Nanobody edits against a Bacillaceae transposase IS200-like domain-containing protein

Target, a transposase IS200-like domain-containing protein from Bacillaceae: MSWRDDYKNQNYRSRRVLQIVNDHGDEMEIETISIKDHWHVIITICQEKHPFSEYLAEGIDHKSEKAAARKALKKLYQKAYPNQ

Starting nanobody, numbered sequentially along the chain: QVQLQESGGGLVQAGGSLRLSCAASGSTSGIYRSGWYRQAPGKEREFVAAIRTDGDTGYADSVKGRFTISRDNAKNTVYLQMNSLKPEDTAVYYCAVRLRRNRGRLYWGQGTQVTVSS

Here is the predicted structure of the unmutated complex.
Amino acid sequence: MSWRDDYKNQNYRSRRVLQIVNDHGDEMEIETISIKDHWHVIITICQEKHPFSEYLAEGIDHKSEKAAARKALKKLYQKAYPNQ
Amino acid sequence: QVQLQESGGGLVQAGGSLRLSCAASGSTSGIYRSGWYRQAPGKEREFVAAIRTDGDTGYADSVKGRFTISRDNAKNTVYLQMNSLKPEDTAVYYCAVRLRRNRGRLYWGQGTQVTVSS
């Protein structure tokens, strides 16, 4: 079941968006979706430079929002900050 | 509030070209960045390209030099010109916009399928 199917069928209990500035000074958009049997977190980094860069990653966990977020963030940082 | 309609997807041979369109309607005045994302089977969504209202653009490394994003302000439409297409470009392509009023939250279109055969 894809994320589009969950949105289309409204199969989620809640959907929240948070925007913060991370430890590299880059803006992050964190979307958290609570679905019947799991958490789905999608995180985007937008680096405001010229030319600008954007990165996106996702995480899923059946027990915990925090675990889903950690999975997404780990993959995202590997894409955005590969030498760190 | 904002509705996005993608078009232009289809089947094309490797080396070919396609042009995607994303028409925005509804409450469009707060859009400050419009872009394209894609999701291949079994993979996560990824950023492809975006354009700001000031005309600045950004591209994923995998598409630089092959894809060009542009905007027609009179039509509230964003285009993605895809040249030198490869089988690994096969994906559902989503238009998305960021609205300043909602802290840059992404609003997603329904997607259009692009299939590149070898």

All structures and outcomes described here are computed by a structural model and remain unverified by experiment.

The first candidate edits the nanobody with G58F in CDR2 and L106K in CDR3, and is expected to be a much weaker binder than the starting design, the current lead. Originally, G58 only grazes target F52, and L106 lies loosely against target E29, T44 and E54. Lysine might seem suited to those glutamates, but the model cannot place this candidate reliably, so neither edit can be judged alone.

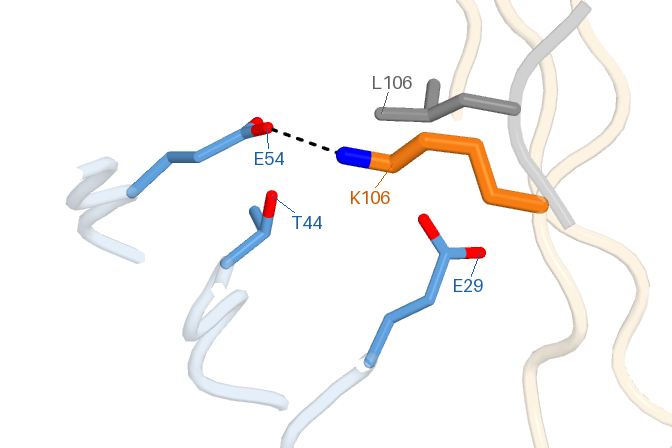
L106K near target E29, T44 and E54, with the old side chain gray, the new one orange and target residues blue. Throughout, dashed lines are the polar contacts of just the one model drawn; the description keeps to bonds found in a majority of the models.

R52H in CDR2 and R105N in CDR3 are together expected to reduce affinity. Binder R52 forms a salt bridge with target E48 and rests on target F52, an arrangement that a shorter, mostly neutral histidine would struggle to reproduce. Asparagine removes the like-charge pairing of binder R105 with target R15, but any relief appears insufficient, and the binding mode becomes uncertain.

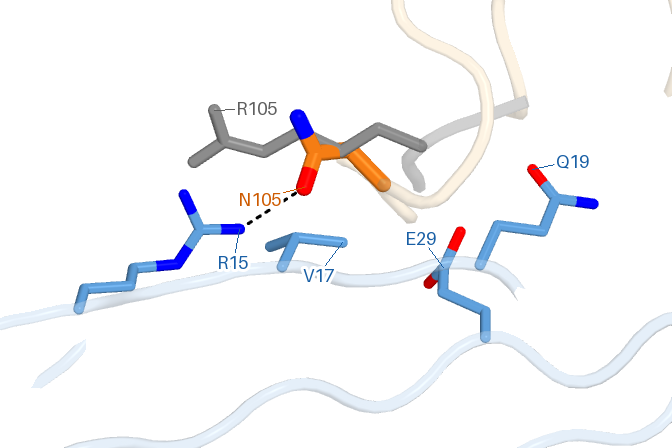
R105N with target R15, V17, Q19 and E29.

With G58W and L106F, the modelled interface deteriorates sharply. Both edits put aromatic rings where the binder had only marginal contact, and no dependable pose results. Slight contact need not mean spare room: the rings may crowd the interface or disturb the nanobody itself.

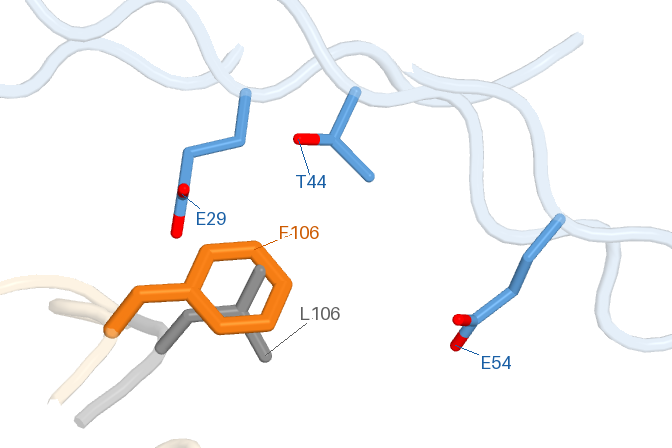
L106F with target E29, T44 and E54.

The next candidate combines A50N, G58L and R105K, and is far inferior by the score. In the current lead, the small CDR2 residue A50 sits against target F52, with binder G58 at the margin of the same ring. Enlarging both could obstruct this approach, while lysine at 105 keeps the positive charge near target R15. The new contacts cannot be established.

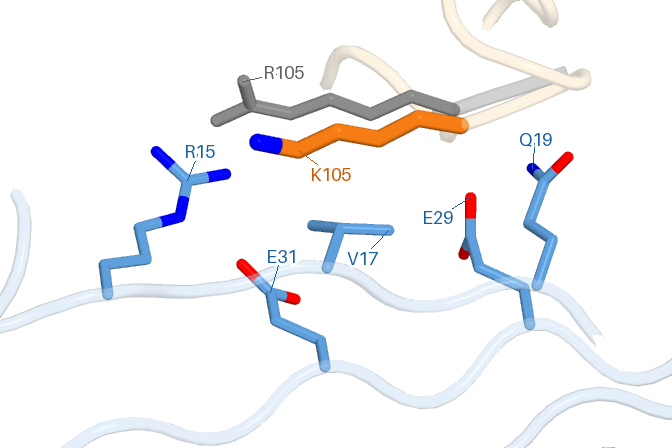
R105K, laid onto the earlier design's pose, with target R15, V17, Q19, E29 and E31.

A50Y, T57P and L106P are expected to hurt considerably. Tyrosine demands much more space beside target F52 than alanine does. Binder T57, which brushes target P51 and F52, and binder L106 both become proline, which restricts the backbone and removes an amide hydrogen. Crowding or distortion could each explain why the model finds no convincing complex.

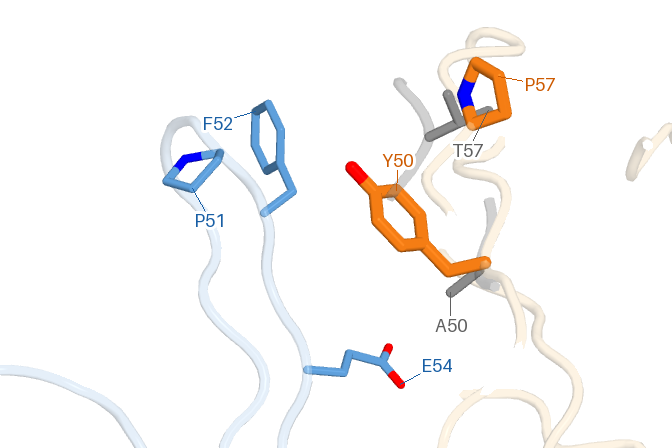
A50Y and T57P with target P51, F52 and E54.

For T57V, R98T and R105K, the prediction is a large loss of affinity. The valine preserves shape and the lysine preserves charge, but threonine cannot replace the salt bridges from CDR3 residue R98 to target E29 and E54. That loss is a plausible cause, although the pose is too uncertain to confirm it.

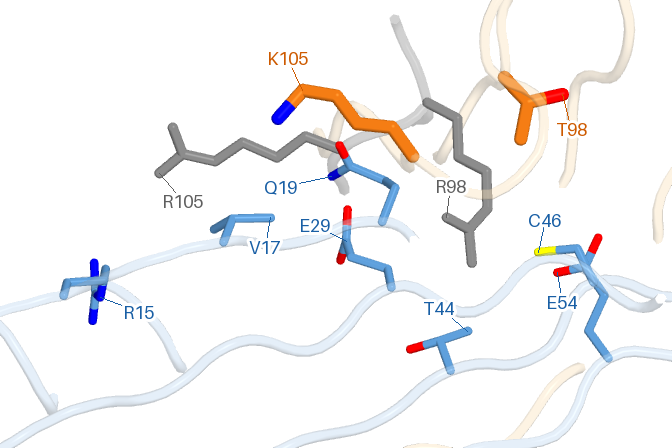
R105K and R98T with target R15, V17, Q19, E29, T44, C46 and E54.

A candidate carrying R33G, R98P and R103Y is inferior by the score. Binder R33, in CDR1, normally lies against target C46 and F52 and pairs with target E48 and E54. Removing it along with R98 strips positive charge from an acidic surface, which may be why docking becomes unreliable. Binder R103 bonds to target Q19 through its backbone, so the effect of tyrosine there is harder to infer.

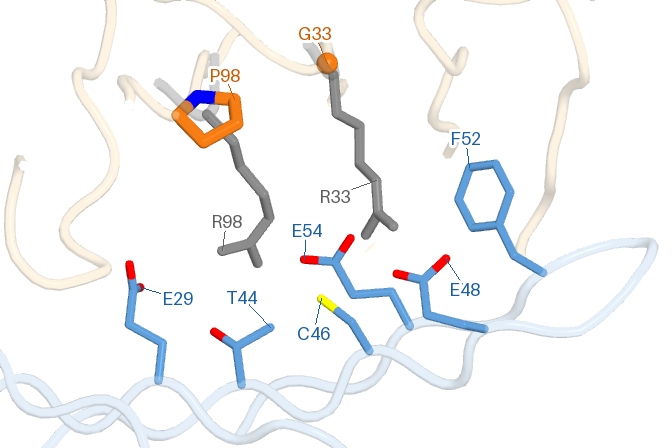
R98P and R33G, laid onto the earlier design's pose, with target E29, T44, C46, E48, F52 and E54.

D56N, G58N and R98Q together are expected to give a much weaker binder. Binder D56 hydrogen-bonds to target H50 and touches target F52, roles that asparagine could in principle retain. Glutamine at 98, however, offers the target glutamates no countercharge, and position 58 again acquires a side chain. No trustworthy pose emerges to separate these effects.

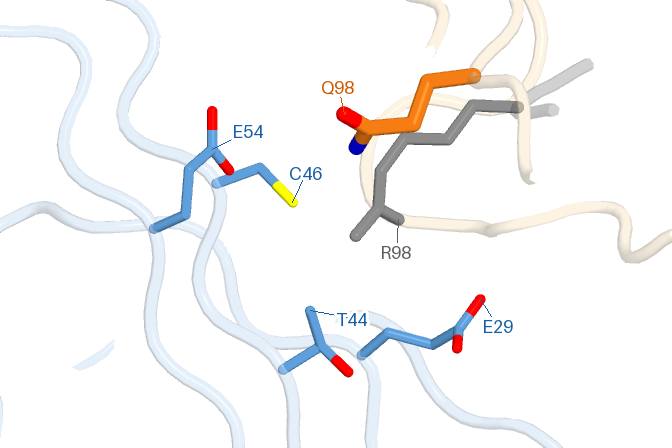
R98Q with target E29, T44, C46 and E54.

When R98K is paired with G104K, the modelled interface deteriorates markedly. Position 98 stays positive, but lysine lacks the broad guanidinium group with which arginine can span target E29 and E54. Binder G104, barely in reach of target Q19 and E29, gains a long side chain that may not fit. The placement is unresolved, and added positive charge evidently offers no guarantee.

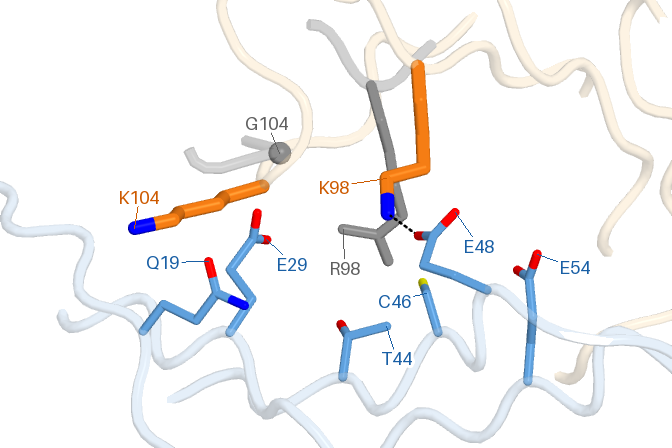
R98K and G104K with target Q19, E29, T44, C46, E48 and E54.

The edits R52D and R103L are expected to reduce affinity. Aspartate at binder position 52 loses the salt bridge to target E48 and keeps only a glancing contact with target F52. Leucine at 103 rests against target Q19, but the backbone hydrogen bond is gone. Elsewhere, gains such as a salt bridge from binder E44 to target K79 accompany losses such as the bond from binder Q39 to target W3. Charge reversal near target E48 is a likely contributor.

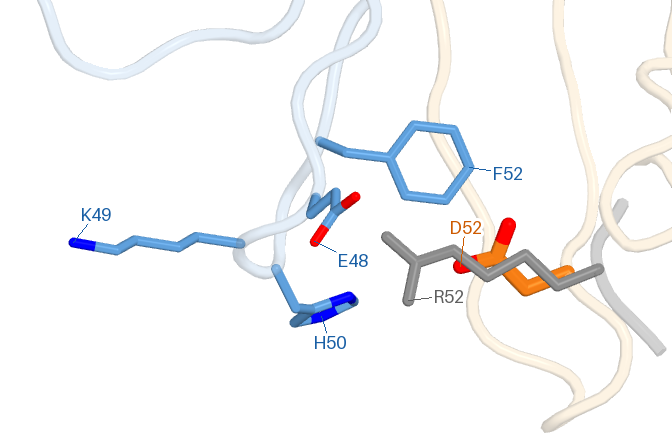
R52D with target E48, K49, H50 and F52.

A50W, D56H and R105K yield a candidate that is far inferior by the score. Tryptophan and histidine bring rings to two binder positions that already touch target F52, and the model settles on no clear arrangement. As with asparagine and tyrosine, a larger residue at 50 may lack room, though the recurring R105K could also contribute.

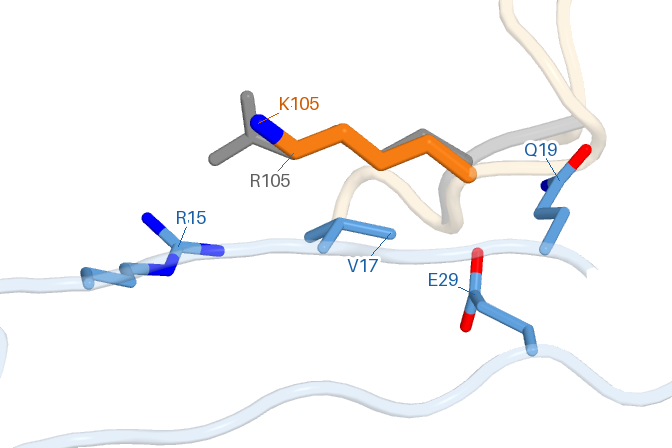
R105K, laid onto the earlier design's pose, with target R15, V17, Q19 and E29.

The combination of T28I, T53D and D56L is expected to enhance affinity, and it becomes the current lead. Binder positions 28 and 53 make no persistent target contact before or after. Leucine at 56 trades the hydrogen bond to target H50 for packing against both H50 and F52, plausibly because a nonpolar side chain suits these rings, though the edit is not tested alone. Binder R33 gains a bond to the target Q47 backbone, E44 pairs with target K79 and R45 meets target L56, while binder R98 loses its bridge to target E29.

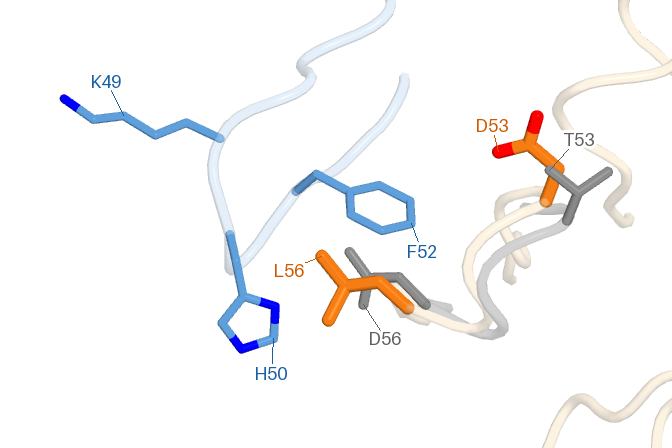
D56L and T53D with target K49, H50 and F52.

Adding R33W and G104A to the current lead is expected to hurt greatly. Tryptophan still lies against target F52 and E54 and hydrogen-bonds to the latter, but it forfeits the salt bridges to E48 and E54, the bond to Q47 and the contact with C46. Alanine at 104 gains packing on target Q19 and a backbone bond to target E27. The losses at binder position 33 seem the likelier explanation.

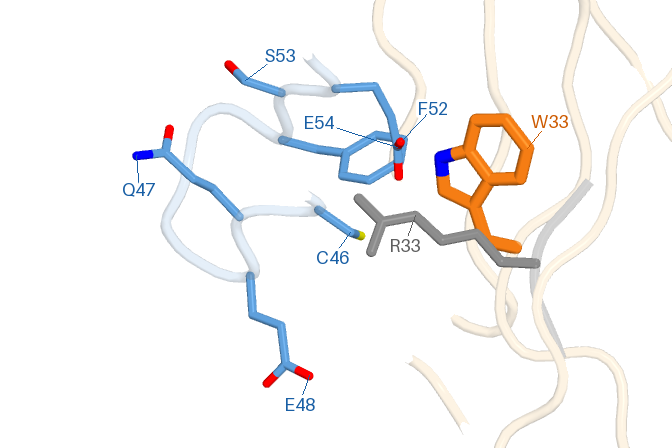
R33W with target C46, Q47, E48, F52, S53 and E54.

With I28T, which restores the original threonine, and G104A, the modelled interface improves, and this candidate becomes the current lead. Binder position 28 still has no lasting contact. The alanine methyl rests on target Q19, and the flanking binder arginines form new salt bridges, R103 with target E27 and R105 with target E29, although binder L106 loses packing on target T44. Alanine may steady CDR3 in a useful shape. Its presence here also points to R33W as the liability in the preceding candidate.

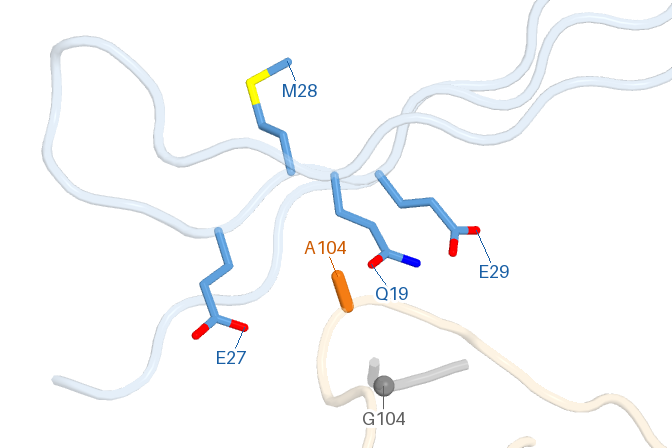
G104A, with the old binder laid onto the new pose, beside target Q19, E27, M28 and E29.

R33V together with R52A is expected to reduce affinity severely. These edits remove both binder arginines that pair with target E48, as well as the bonds from R33 to the backbone of target Q47 and S53. Short nonpolar side chains cannot supply such interactions, and the model no longer docks the nanobody with confidence.

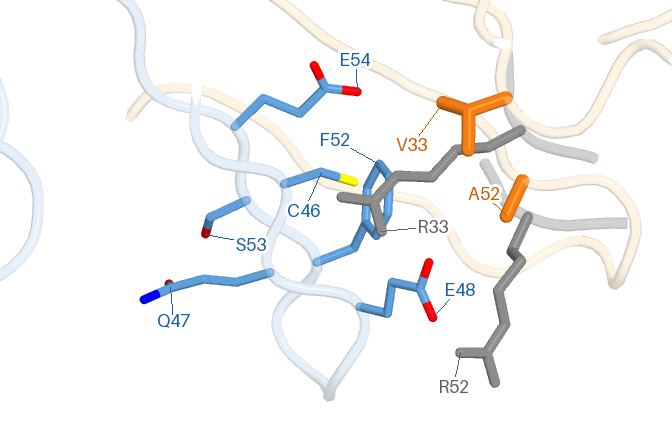
R33V and R52A with target C46, Q47, E48, F52, S53 and E54.

The candidate with R33N, L56I and R105N is expected to be a far weaker binder. Asparagine lacks the reach and charge that connect binder R33 to target E48 and E54, and binder R105 to target E29. Isoleucine at 56 stays nonpolar, but the complex is too poorly defined to show whether it still meets target F52.

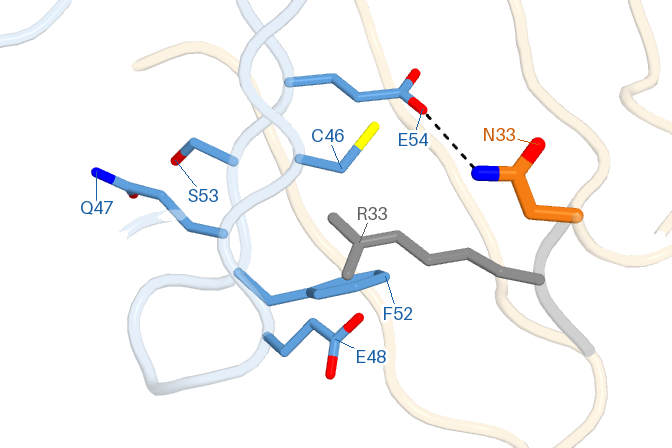
R33N with target C46, Q47, E48, F52, S53 and E54.

Combining R33N with A104R is much inferior by the score. Net charge is unchanged, yet no reliable pose is found. An arginine in CDR3 apparently cannot compensate for losing the one in CDR1, and it may be too large for the place where alanine meets target Q19, as lysine may have been earlier.

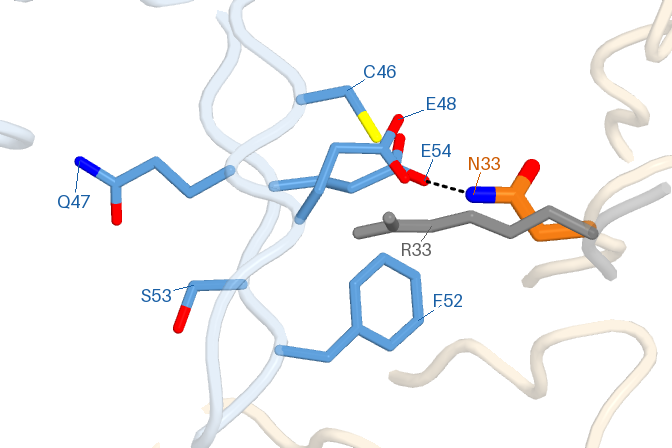
R33N with target C46, Q47, E48, F52, S53 and E54.

Under L56Y and L106P, the modelled interface deteriorates substantially. Tyrosine keeps the packing on target F52, and binder A50 regains contact with that ring. Proline, however, loses the light contacts with target E29, T44 and E54, and framework residue E44 of the binder disengages from target E58. A backbone disturbance from proline could account for this, but the local contacts alone do not explain so large a decline.

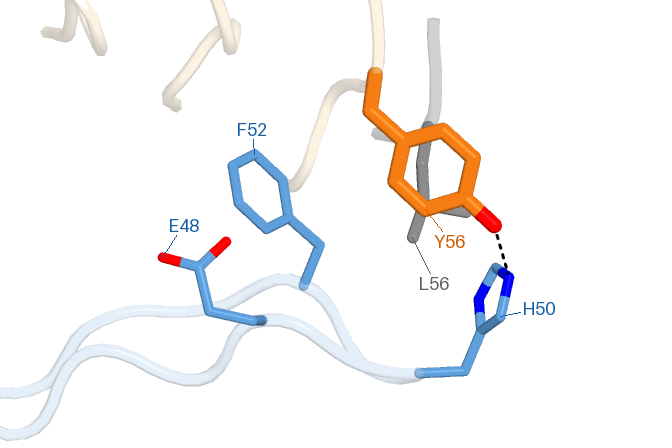
L56Y with target E48, H50 and F52.

L56G and R105S are expected to hurt strongly. Glycine scarcely reaches target F52, and serine makes no sustained contact, giving up the salt bridge to target E29. Binder R103 gains a bridge to target E48, while binder R33 loses its bond to the target S53 backbone. Escaping the like charge of target R15 seems a poor return for these losses.

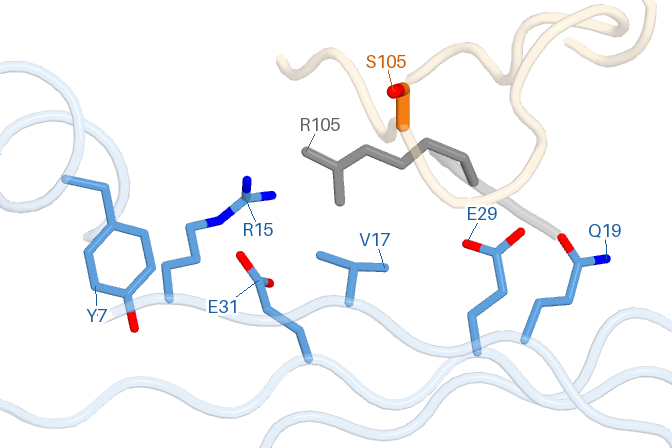
R105S with target Y7, R15, V17, Q19, E29 and E31.

The best design overall carries T53D, D56L and G104A, and is expected to be a much stronger binder than the start, with a confidently modelled interface.

Final nanobody: QVQLQESGGGLVQAGGSLRLSCAASGSTSGIYRSGWYRQAPGKEREFVAAIRDDGLTGYADSVKGRFTISRDNAKNTVYLQMNSLKPEDTAVYYCAVRLRRNRARLYWGQGTQVTVSS

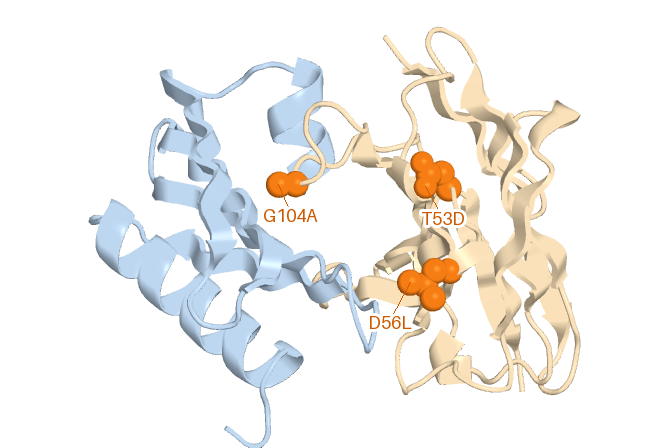
The final complex, with the target pale blue, the binder pale orange and side chains that differ from the start as orange spheres.

The predictions favor a binder that meets this target's acidic surface with well-placed arginines: R33 against target E48 and E54, R52 against E48, R98 against E54, and R103 and R105 against E27 and E29. They also favor leucine at binder position 56 on target F52 and a small alanine at 104 on target Q19. The unedited framework supplies the rest, with binder Y37 and F47 against target E54, binder R45, Y94 and W108 around target W3, and binder E44 paired with target K75 and K79. Although the evidence comes from combined edits, it argues against replacing the interface arginines, enlarging binder A50 or G58, placing long side chains at 104, and exchanging binder L106 for lysine, phenylalanine or proline.